Mutating an antibody Fv against an OmpH family protein

The target is an OmpH family outer membrane protein from Flavobacteriia.

Target sequence: MRNLLILLIGLVFGTQGFAQRFAIVDSELILTKMPEHKQAQNQLDQLSQRWQGEVEALQSEVAALQKAYNAEKVLLTEEMQQERLDAIKVKEQEVKDLQHKYFGPTGEIFKKRQELIRPIQDQIYNAVQEVARRRKLDVVFDKSSDLITLYSNQQVDISDEVLEKLGY

Starting Fv, with heavy (H:) and light (L:) chains each numbered sequentially: VH: QVQLVQSGAEVKKPGASVKVSCKAFGVILTDQRIHWVRQAPGQGLEWVGWINFYNGVTNYAQKFQGRVTMTRDTSISTAYMELSRLRSDDTAVYYCARSGVYLYDLHIWGQGTMVTVSS VL: DIQMTQSPSSVSASVGDRVTIACRASESKVSVLNWYQQRPGKAPQLLIYAADSLKSGVPSRFSGSGSGTDFTLTINSLQPEDFATYYCQQYRSRRYTFGGGTKLEIK

The two are predicted to dock like this:
Amino acid sequence: MRNLLILLIGLVFGTQGFAQRFAIVDSELILTKMPEHKQAQNQLDQLSQRWQGEVEALQSEVAALQKAYNAEKVLLTEEMQQERLDAIKVKEQEVKDLQHKYFGPTGEIFKKRQELIRPIQDQIYNAVQEVARRRKLDVVFDKSSDLITLYSNQQVDISDEVLEKLGY
Amino acid sequence: QVQLVQSGAEVKKPGASVKVSCKAFGVILTDQRIHWVRQAPGQGLEWVGWINFYNGVTNYAQKFQGRVTMTRDTSISTAYMELSRLRSDDTAVYYCARSGVYLYDLHIWGQGTMVTVSS
Amino acid sequence: DIQMTQSPSSVSASVGDRVTIACRASESKVSVLNWYQQRPGKAPQLLIYAADSLKSGVPSRFSGSGSGTDFTLTINSLQPEDFATYYCQQYRSRRYTFGGGTKLEIK
């Protein structure tokens, strides 16, 4: 009888643990609170400004060629005019190529952002895994993903606990 | 230098729709969003929503759900905002904007498009 | 959506003055707070990102501070070009909200 009562008390308390088998995390909120992310964005801003300056310098070269051509074209033979126009077109293409190299879809700025941000995302992921293990969660949903969350209450949101695990 | 150029001013009657365009010069990063922000005369800025330029995913402010549609045409680097069932309080300058390398701000802005809704 | 309350709605000041503009969030869950300047007839321009980081090229007389629900923009030693309207903007979970704006006028 006593051992059965202890077993029944254990079952009642054990069922309270089933109330939270999943959680919600806002990984973007966590990311934006981390000092490393702010430092990475500052580095990217500085690099972007430098590369934009290089593009602007090349654009100024195009502007100078165009200005010189417009001032001189009445004195040029038809062949000389075409040579000038071809040189301008080549320089214009160089501007487009440089813009695409730095700022294009697979450009240097995109690669640098991935290089700087990915390790930070890995830290968040690892902290989420540790919190999930400690709480015995089956699933953690990321609010910042493309999945739509129509409602969540604060009890299932583990973002603050993950921040504490990361030391923030 | 990246630049956003918007379509010209529009005058519409209540109940009509308006479609504003935003052409990007230069290259849009693949993870960047094109935003729309409006400003009624003498009033503050109001975020309308964004579209991811490459995958077409949208997010609208709750106030505009069901009335706004954002689209894009990647072949001509142009984003669009269409607002339907216009009311007089939709009279505003409509801006398009995008982030720089910091994804949570609005770094680069178009010149704005005045939309006037009057009887 | 998180609401942003800006104060004051307007302020009159002289060149050389120090001005402080406040922005309060309805919730403490703001991920990012940014500040913008809008001169008359112009599109807004970013001044400060992530509460206190000055955008490249912005004069050092501008500074930002705050966390949680309370944020401030400070302009030390106002210049003639600083007379404009200032907006805060929050970001959370793919959604954006602007404050009501503060018009800074010459006295």
């Amino acid at each position: 009888m006593r051992n059965l009562l202890i077993l029944l008390i254990g079952l009642v308390f054990g069922t309270q643990g089933f109330a939270q088998r999943f959680a919600i995390v806002d990984s973007e909120l966590i990311l934006t609170k981390m000092p490393e992310h702010k430092q990475a964005q500052n580095q990217l801003d500085q690099l972007s400004q430098r590369w934009q300056g290089e593009v602007e310098a090349l654009q100024s070269e195009v502007a100078a060629l165009q200005k010189a051509y417009n001032a001189e074209k009445v004195l040029l033979t038809e062949e000389m005019q075409q040579e000038r126009l071809d040189a301008i077109k080549v320089k214009e293409q160089e501007v487009k190529d440089l813009q695409h190299k730095y700022f294009g879809p697979t450009g240097e700025i995109f690669k640098k952002r991935q290089e700087l941000i990915r390790p930070i995302q890995d830290q968040i992921y690892n902290a989420v895994q540790e919190v999930a293990r400690r709480r015995k969660l089956d699933v953690v949903f990321d609010k910042s993903s493309d999945l739509i969350t129509l409602y969540s209450n604060q009890q299932v949101d583990i973002s603050d606990e993950v921040l504490e695990k990361l030391g923030y | 230098q990246v630049q956003l150029v918007q379509s010209g001013a529009e005058v519409k009657k209540p109940g009509a729709s308006v479609k504003v365009s935003c052409k990007a010069f230069g290259v849009i990063l693949t993870d960047q969003r094109i935003h729309w922000v409006r400003q009624a005369p003498g009033q503050g800025l109001e975020w309308v929503g964004w579209i991811n330029f490459y995958n077409g995913v949208t997010n609208y402010a709750q106030k505009f759900q069901g009335r706004v549609t954002m689209t894009r045409d990647t072949s001509i680097s142009t984003a669009y905002m269409e607002l339907s069932r216009l009311r007089s309080d939709d009279t505003a300058v409509y801006y398009c904007a995008r982030s720089g390398v910091y994804l949570y701000d609005l770094h680069i802005w178009g010149q704005g498009t005045m939309v006037t809704v009057s009887s | 959506d998180i609401q942003m309350t800006q104060s004051p709605s307007s302020v009159s000041a002289s060149v050389g003055d120090r001005v402080t503009i406040a922005c309060r969030a309805s919730e403490s869950k703001v991920s990012v707070l940014n500040w913008y300047q809008q001169r008359p007839g112009k599109a807004p321009q970013l001044l400060i990102y992530a509460a206190d980081s000055l955008k490249s090229g912005v004069p050092s007389r501008f500074s930002g501070s705050g966390s949680g629900t309370d944020f401030t923009l400070t302009i030390n030693s106002l210049q003639p070009e600083d007379f404009a309207t200032y907006y805060c903007q929050q970001y959370r979970s793919r959604r954006y909200t602007f404050g009501g704006g503060t018009k800074l006028e010459i006295k």

All structures and binding effects described here are predicted by computation, and none is measured in a laboratory.

Problem 1. What does H:Leu103→Arg, in CDR-H3, do to the starting design?

Solution. Predicted affinity decreases sharply. The leucine only grazes target Arg113, and the variant cannot be placed reliably. Repulsion between two arginines is a plausible cause. The starting design remains the parent, meaning the best design so far.

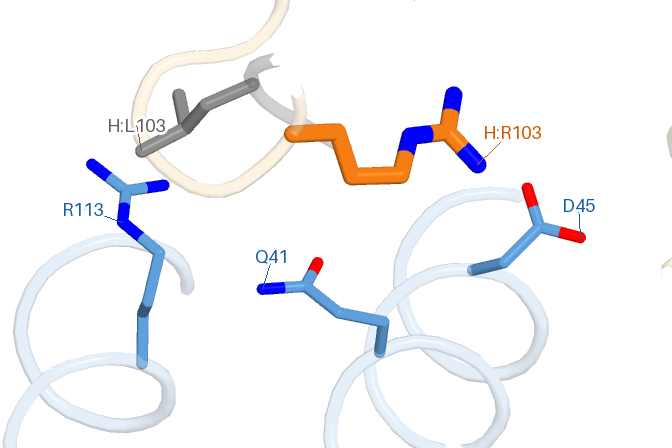
H:Leu103→Arg overlaid on the parent's pose, with the old side chain gray, the new one orange, and target Gln41, Asp45 and Arg113 blue. Throughout, dashed lines are the polar contacts of just the one model drawn; some don't hold up in repeat predictions, and the text doesn't count them.

Problem 2. How does L:Arg94→Met, in CDR-L3, fare?

Solution. Predicted binding is far weaker. The arginine forms a salt bridge with target Asp146, which neutral methionine cannot make. With no dependable model of the variant, it is unclear whether the lost charge or the new hydrophobic side chain is responsible.

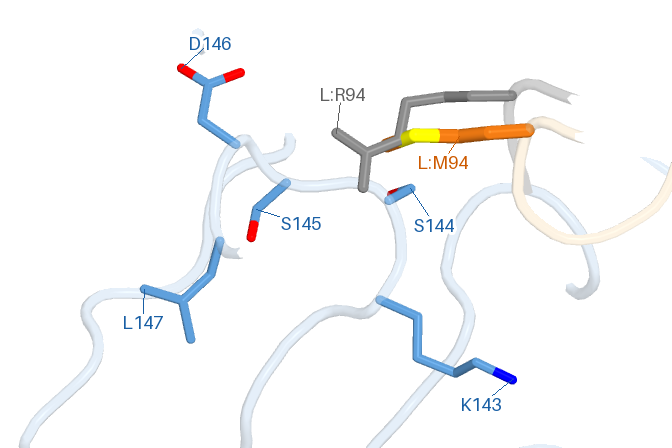
L:Arg94→Met beside target Lys143, Ser144 and Asp146.

Problem 3. What follows from pairing H:Thr30→Phe in CDR-H1 with L:Arg94→Asn in CDR-L3?

Solution. The modelled interface improves, and this variant becomes the parent. Where threonine rests on target Pro105 alone, phenylalanine lies against Gly104, Pro105 and Phe110, and its backbone hydrogen-bonds to that of target Phe103. An aromatic ring plausibly suits this largely nonpolar patch.

L:Asn94 gives up the salt bridge to target Asp146 and only brushes Glu28, so that bridge is dispensable here. Elsewhere, H:Tyr102 reaches target Arg113, H:Tyr104 and L:Ser93 gain hydrogen bonds to target His37 and Glu28 respectively, and H:Leu29 leaves target Ile109. Since the mutations arrive together, neither can take sole credit.

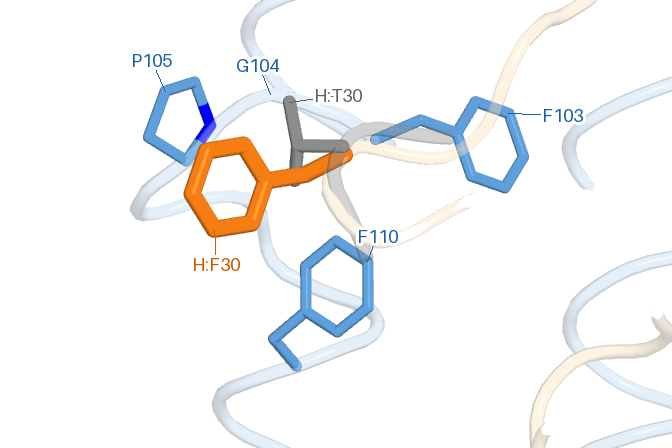
H:Thr30→Phe near target Phe103, Gly104, Pro105 and Phe110, with the old binder overlaid on the new pose.

Problem 4. What happens with H:Val27→Trp in CDR-H1 and L:Tyr91→Arg in CDR-L3?

Solution. The pair is predicted to destabilize the complex severely. In the parent, the valine sits against target Gln52, Val55 and Phe103, while the tyrosine touches and hydrogen-bonds to target Glu28. No convincing arrangement emerges for the variant. Tryptophan may be too bulky, or arginine may fail to replace the ring's packing despite a charge that complements glutamate.

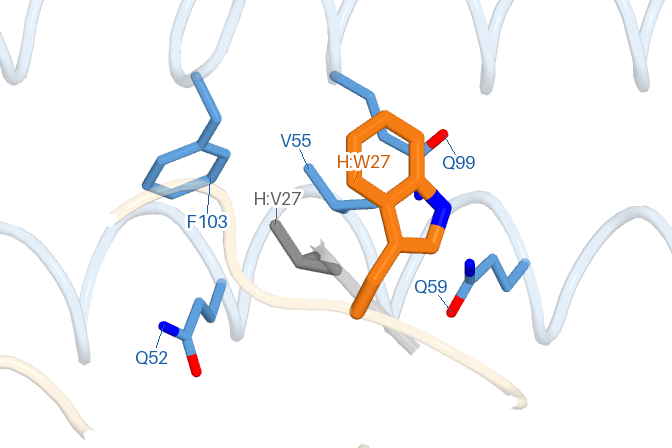
H:Val27→Trp overlaid on the parent's pose, near target Gln52, Val55 and Phe103.

Problem 5. How does the complex respond to H:Tyr102→Gly in CDR-H3 with L:Ser31→Val in CDR-L1?

Solution. The modelled interface deteriorates greatly, leaving the binder's position uncertain. The parent's tyrosine nestles among target His37, Ala40, Gln41, Leu44, Arg113 and Ile117. Its serine hydrogen-bonds to target Glu28 and has a backbone hydrogen bond with Thr32. Glycine would leave a gap and loosen the loop, while valine has no hydroxyl, so either change could be responsible.

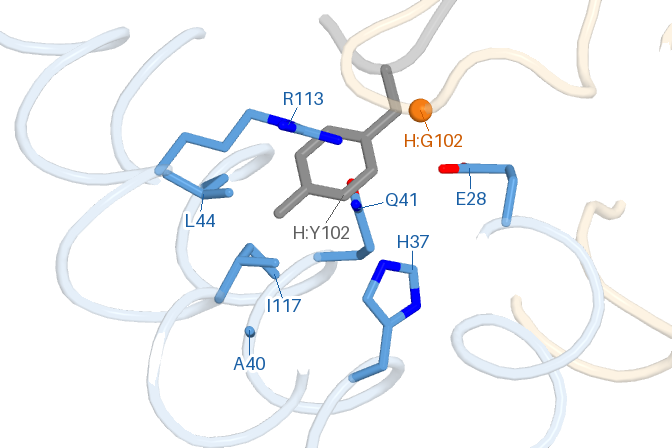
H:Tyr102→Gly among target His37, Gln41, Leu44, Arg113 and Ile117.

Problem 6. What is the effect of H:Leu29→Phe in CDR-H1 together with H:Tyr104→Asn in CDR-H3?

Solution. Predicted affinity decreases. Phenylalanine meets target Phe103 just as leucine does. Asparagine, however, loses the tyrosine's packing against target Thr32 and His37 and its hydrogen bond to His37, and only skims Gln41. Neighbouring contacts with target Thr32, Lys33 and Arg113 also go, although L:Ser93 adds a hydrogen bond to target Glu28. The missing ring seems the likelier cause, but this step does not isolate it.

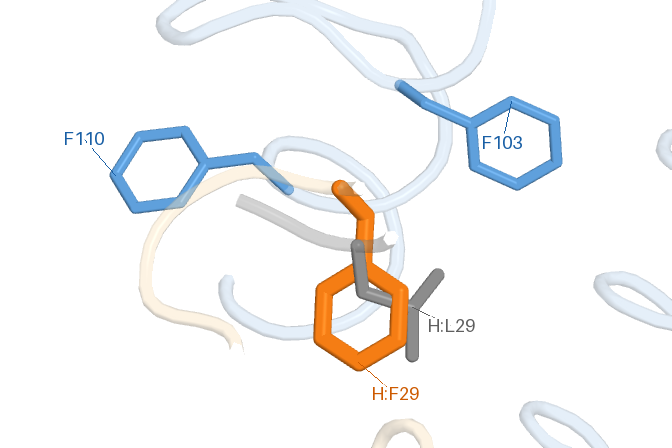
H:Leu29→Phe beside target Phe103 and Phe110.

Problem 7. What if the same positions receive H:Leu29→Asn and H:Tyr104→His?

Solution. This combination is predicted to be highly damaging, and it yields no trustworthy bound structure. Asparagine puts a polar amide where leucine meets target Phe103. Histidine is aromatic but shorter than tyrosine, and may be unable to reproduce its contacts with target Thr32 and His37.

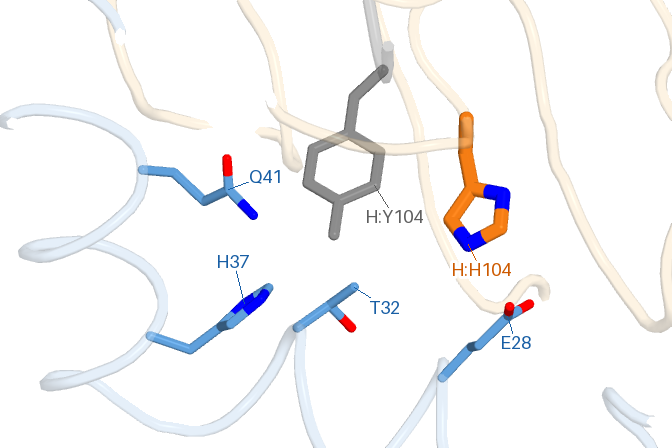
H:Tyr104→His near target Glu28, Thr32, His37 and Gln41.

Problem 8. What does H:Tyr104→Ile do on its own?

Solution. Predicted binding becomes much weaker, and here the loss traces to one position. The variant's contacts are unresolved, but branched isoleucine offers neither a flat ring for target Thr32 and His37 nor a hydrogen-bonding side chain. Hydrophobicity alone appears insufficient.

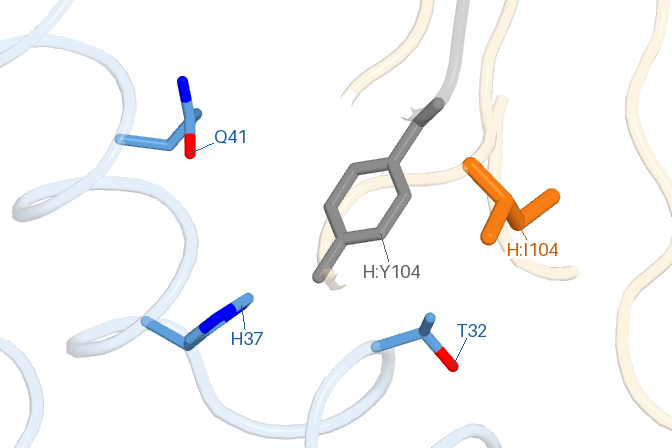
H:Tyr104→Ile with target Thr32, His37 and Gln41.

Problem 9. How does the neighbouring CDR-H3 mutation H:Asp105→Leu compare with the parent?

Solution. Predicted affinity decreases steeply, with no reliable placement of the binder. The aspartate makes only marginal contact with target Gln41, so the contacts do not explain the result. It may help to hold the loop in shape.

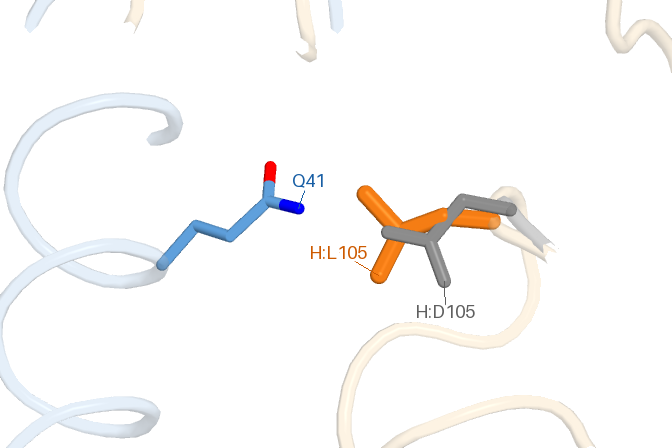
H:Asp105→Leu overlaid on the parent's pose, beside target Gln41.

Problem 10. What comes of combining H:Leu29→Phe in CDR-H1 with L:Val30→Asp in CDR-L1?

Solution. Together they are predicted to destabilize the complex greatly. In the parent, the leucine touches target Phe103 and the valine has a backbone hydrogen bond with target Lys33. Aspartate might be expected to attract that lysine, yet no credible complex results. It could disturb CDR-L1, although a cost from the phenylalanine cannot be excluded.

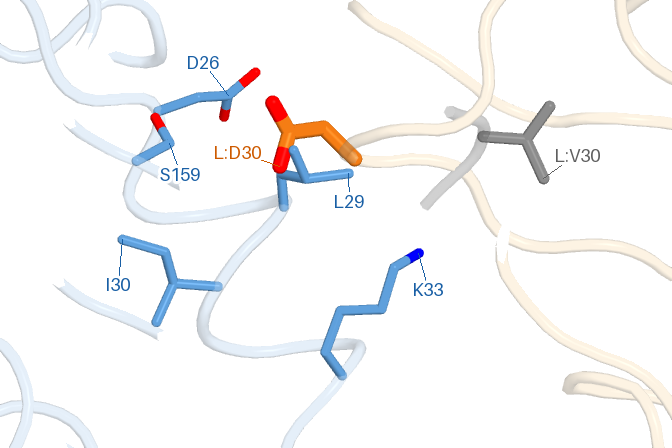
L:Val30→Asp overlaid on the parent's pose, near target Asp26, Leu29 and Lys33.

Problem 11. What does L:Ser53→Asp do in CDR-L2?

Solution. The mutation is predicted to be very damaging. The serine lies at the fringe of the interface, scarcely reaching target Lys38 and Asn42, and the variant's binding geometry is uncertain. Those light contacts offer no explanation, though a second negative charge beside L:Asp52 might unsettle the loop.

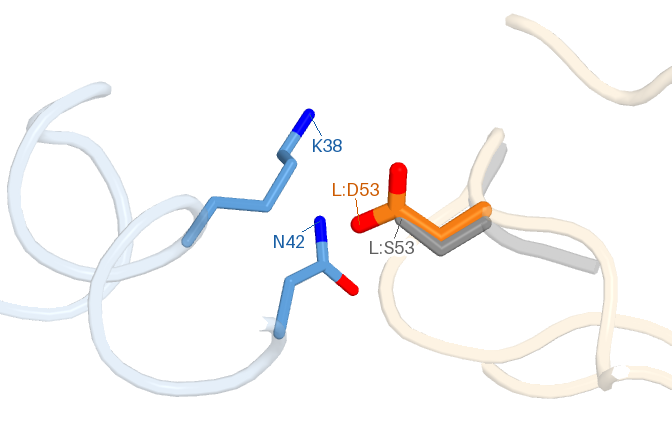
L:Ser53→Asp overlaid on the parent's pose, beside target Lys38 and Asn42.

Problem 12. Back in CDR-H3, how does H:Tyr104→Ser fare?

Solution. The modelled interface deteriorates drastically, and no well-defined complex is found. Serine keeps a hydroxyl but holds it close to the backbone, without the ring that covers target Thr32 and His37. Taken with the isoleucine result, this suggests that the site needs tyrosine's reach and shape.

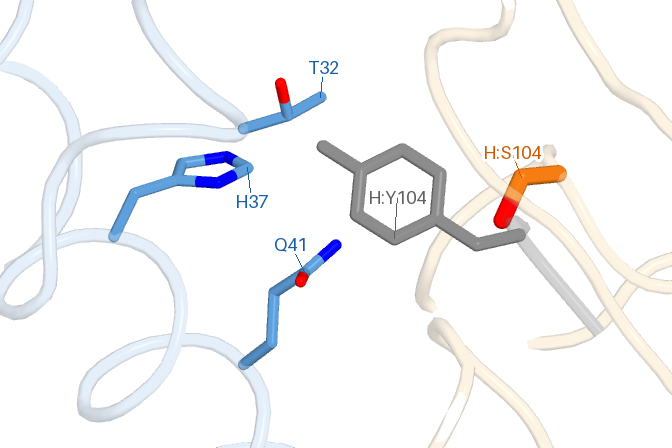
H:Tyr104→Ser near target Thr32, His37 and Gln41.

Problem 13. What is the effect of the framework mutation L:Tyr49→Phe?

Solution. It is predicted to be tolerated, with little change either way, and the parent is kept. The ring still lies against target Gln41, while the hydrogen bond to target Asn42 disappears with the hydroxyl. That bond apparently contributes little.

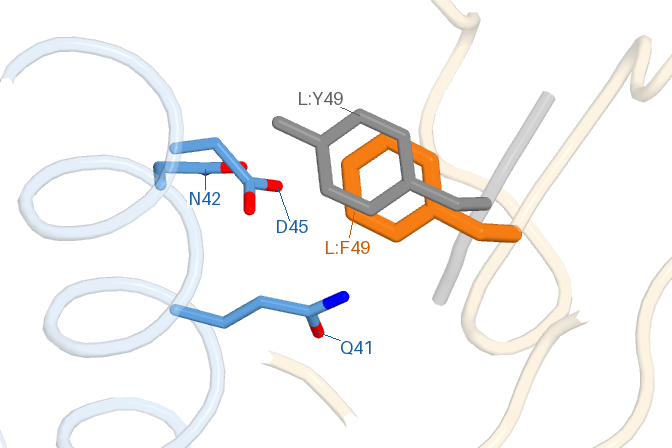
L:Tyr49→Phe beside target Gln41, Asn42 and Asp45.

Problem 14. What happens when L:Lys29→Asn in CDR-L1 accompanies L:Ala50→Ser in CDR-L2?

Solution. Predicted affinity is about the same, and neither mutation is carried forward. Asparagine loses the lysine's salt bridge to target Asp160 and hardly reaches target Asp26 and Leu29. Serine keeps alanine's packing against target Lys38, adding a backbone hydrogen bond there and a hydrogen bond to target Gln41. Among other shifts, target Glu28 trades a hydrogen bond with L:Tyr91 for a salt bridge with L:Arg92. Gains and losses may cancel.

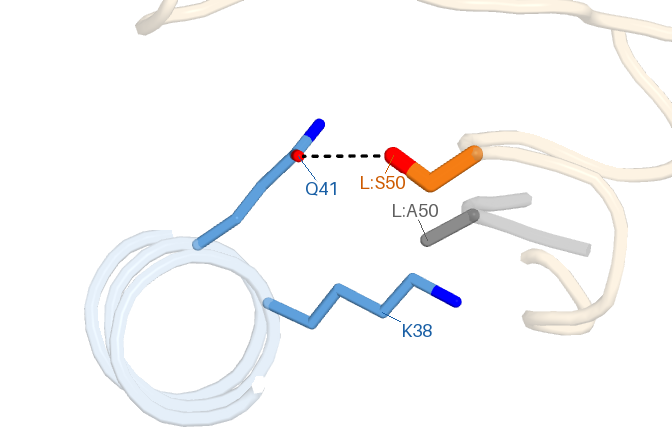
L:Ala50→Ser with target Lys38 and Gln41.

Problem 15. What about L:Ala50→Leu in CDR-L2 with L:Ser93→Asn in CDR-L3?

Solution. Predicted binding is weaker. Leucine extends the packing from target Lys38 to Gln41, but asparagine loses the serine's backbone hydrogen bond with target Glu28. L:Ser31 also stops packing against target Thr32, and L:Tyr49 loses its bond to target Asn42. The larger side chains may nudge the light chain out of position, though their effects cannot be separated.

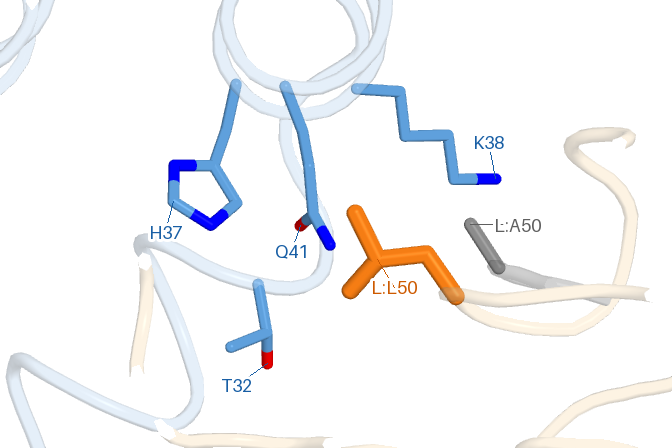
L:Ala50→Leu near target Thr32, His37, Lys38 and Gln41.

Problem 16. How does the complex respond to H:Tyr102→Leu in CDR-H3?

Solution. Predicted affinity increases, and the mutation is kept. Leucine gives up target His37 and Ala40 but retains Gln41, Leu44, Arg113 and Ile117. H:Asp105 gains a hydrogen bond to target Gln41, suggesting that the compact aliphatic side chain lets the loop settle better against these helical residues. The gain comes despite lost CDR-L1 contacts with target Thr32 and Lys33, and despite like charges drawing close: H:Asp105 to target Asp45, and L:Lys29 to target Lys33.

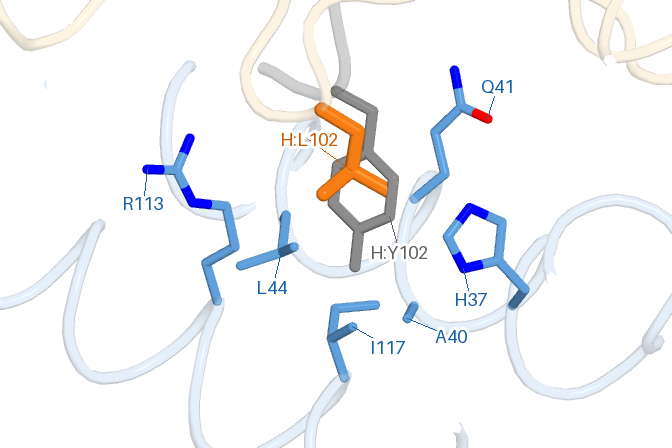
H:Tyr102→Leu among target Gln41, Leu44, Arg113 and Ile117.

The best design overall carries H:Thr30→Phe and L:Arg94→Asn from step 3, and H:Tyr102→Leu from step 16. Its predicted binding is far stronger than that of the starting design, and its interface is modelled with moderate confidence.

Final sequence: VH: QVQLVQSGAEVKKPGASVKVSCKAFGVILFDQRIHWVRQAPGQGLEWVGWINFYNGVTNYAQKFQGRVTMTRDTSISTAYMELSRLRSDDTAVYYCARSGVLLYDLHIWGQGTMVTVSS VL: DIQMTQSPSSVSASVGDRVTIACRASESKVSVLNWYQQRPGKAPQLLIYAADSLKSGVPSRFSGSGSGTDFTLTINSLQPEDFATYYCQQYRSNRYTFGGGTKLEIK

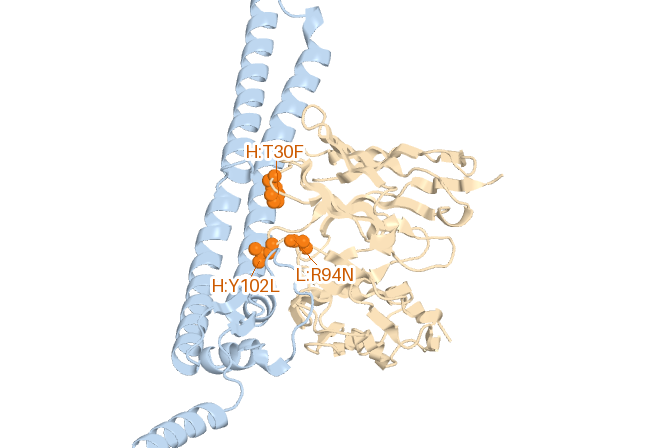
The whole final complex, with the target pale blue, the binder pale orange and the side chains that differ from the start as orange spheres.

Against this target, the predictions favor a CDR-H3 with compact hydrophobic bulk at H:102, facing target Leu44 and Ile117, and tyrosine at H:104, facing target Thr32 and His37. They also favor phenylalanine at H:30 against target Phe110, though it is tested only alongside L:Asn94. In the final model, salt bridges surround this packing, joining H:Asp31 to target Arg113, L:Asp52 to target Lys38 and L:Arg92 to target Asp26, but none of these is probed by mutation. The hydroxyl of L:Tyr49 appears optional.

The predictions disfavor isoleucine or serine at H:104, arginine at H:103, leucine at H:105, aspartate at L:53 and methionine at L:94. Paired mutations also counsel caution over glycine at H:102 and added bulk at H:27 or L:50. Several of the sensitive residues hardly touch the target, so sparse contact does not mean that a position is free to change.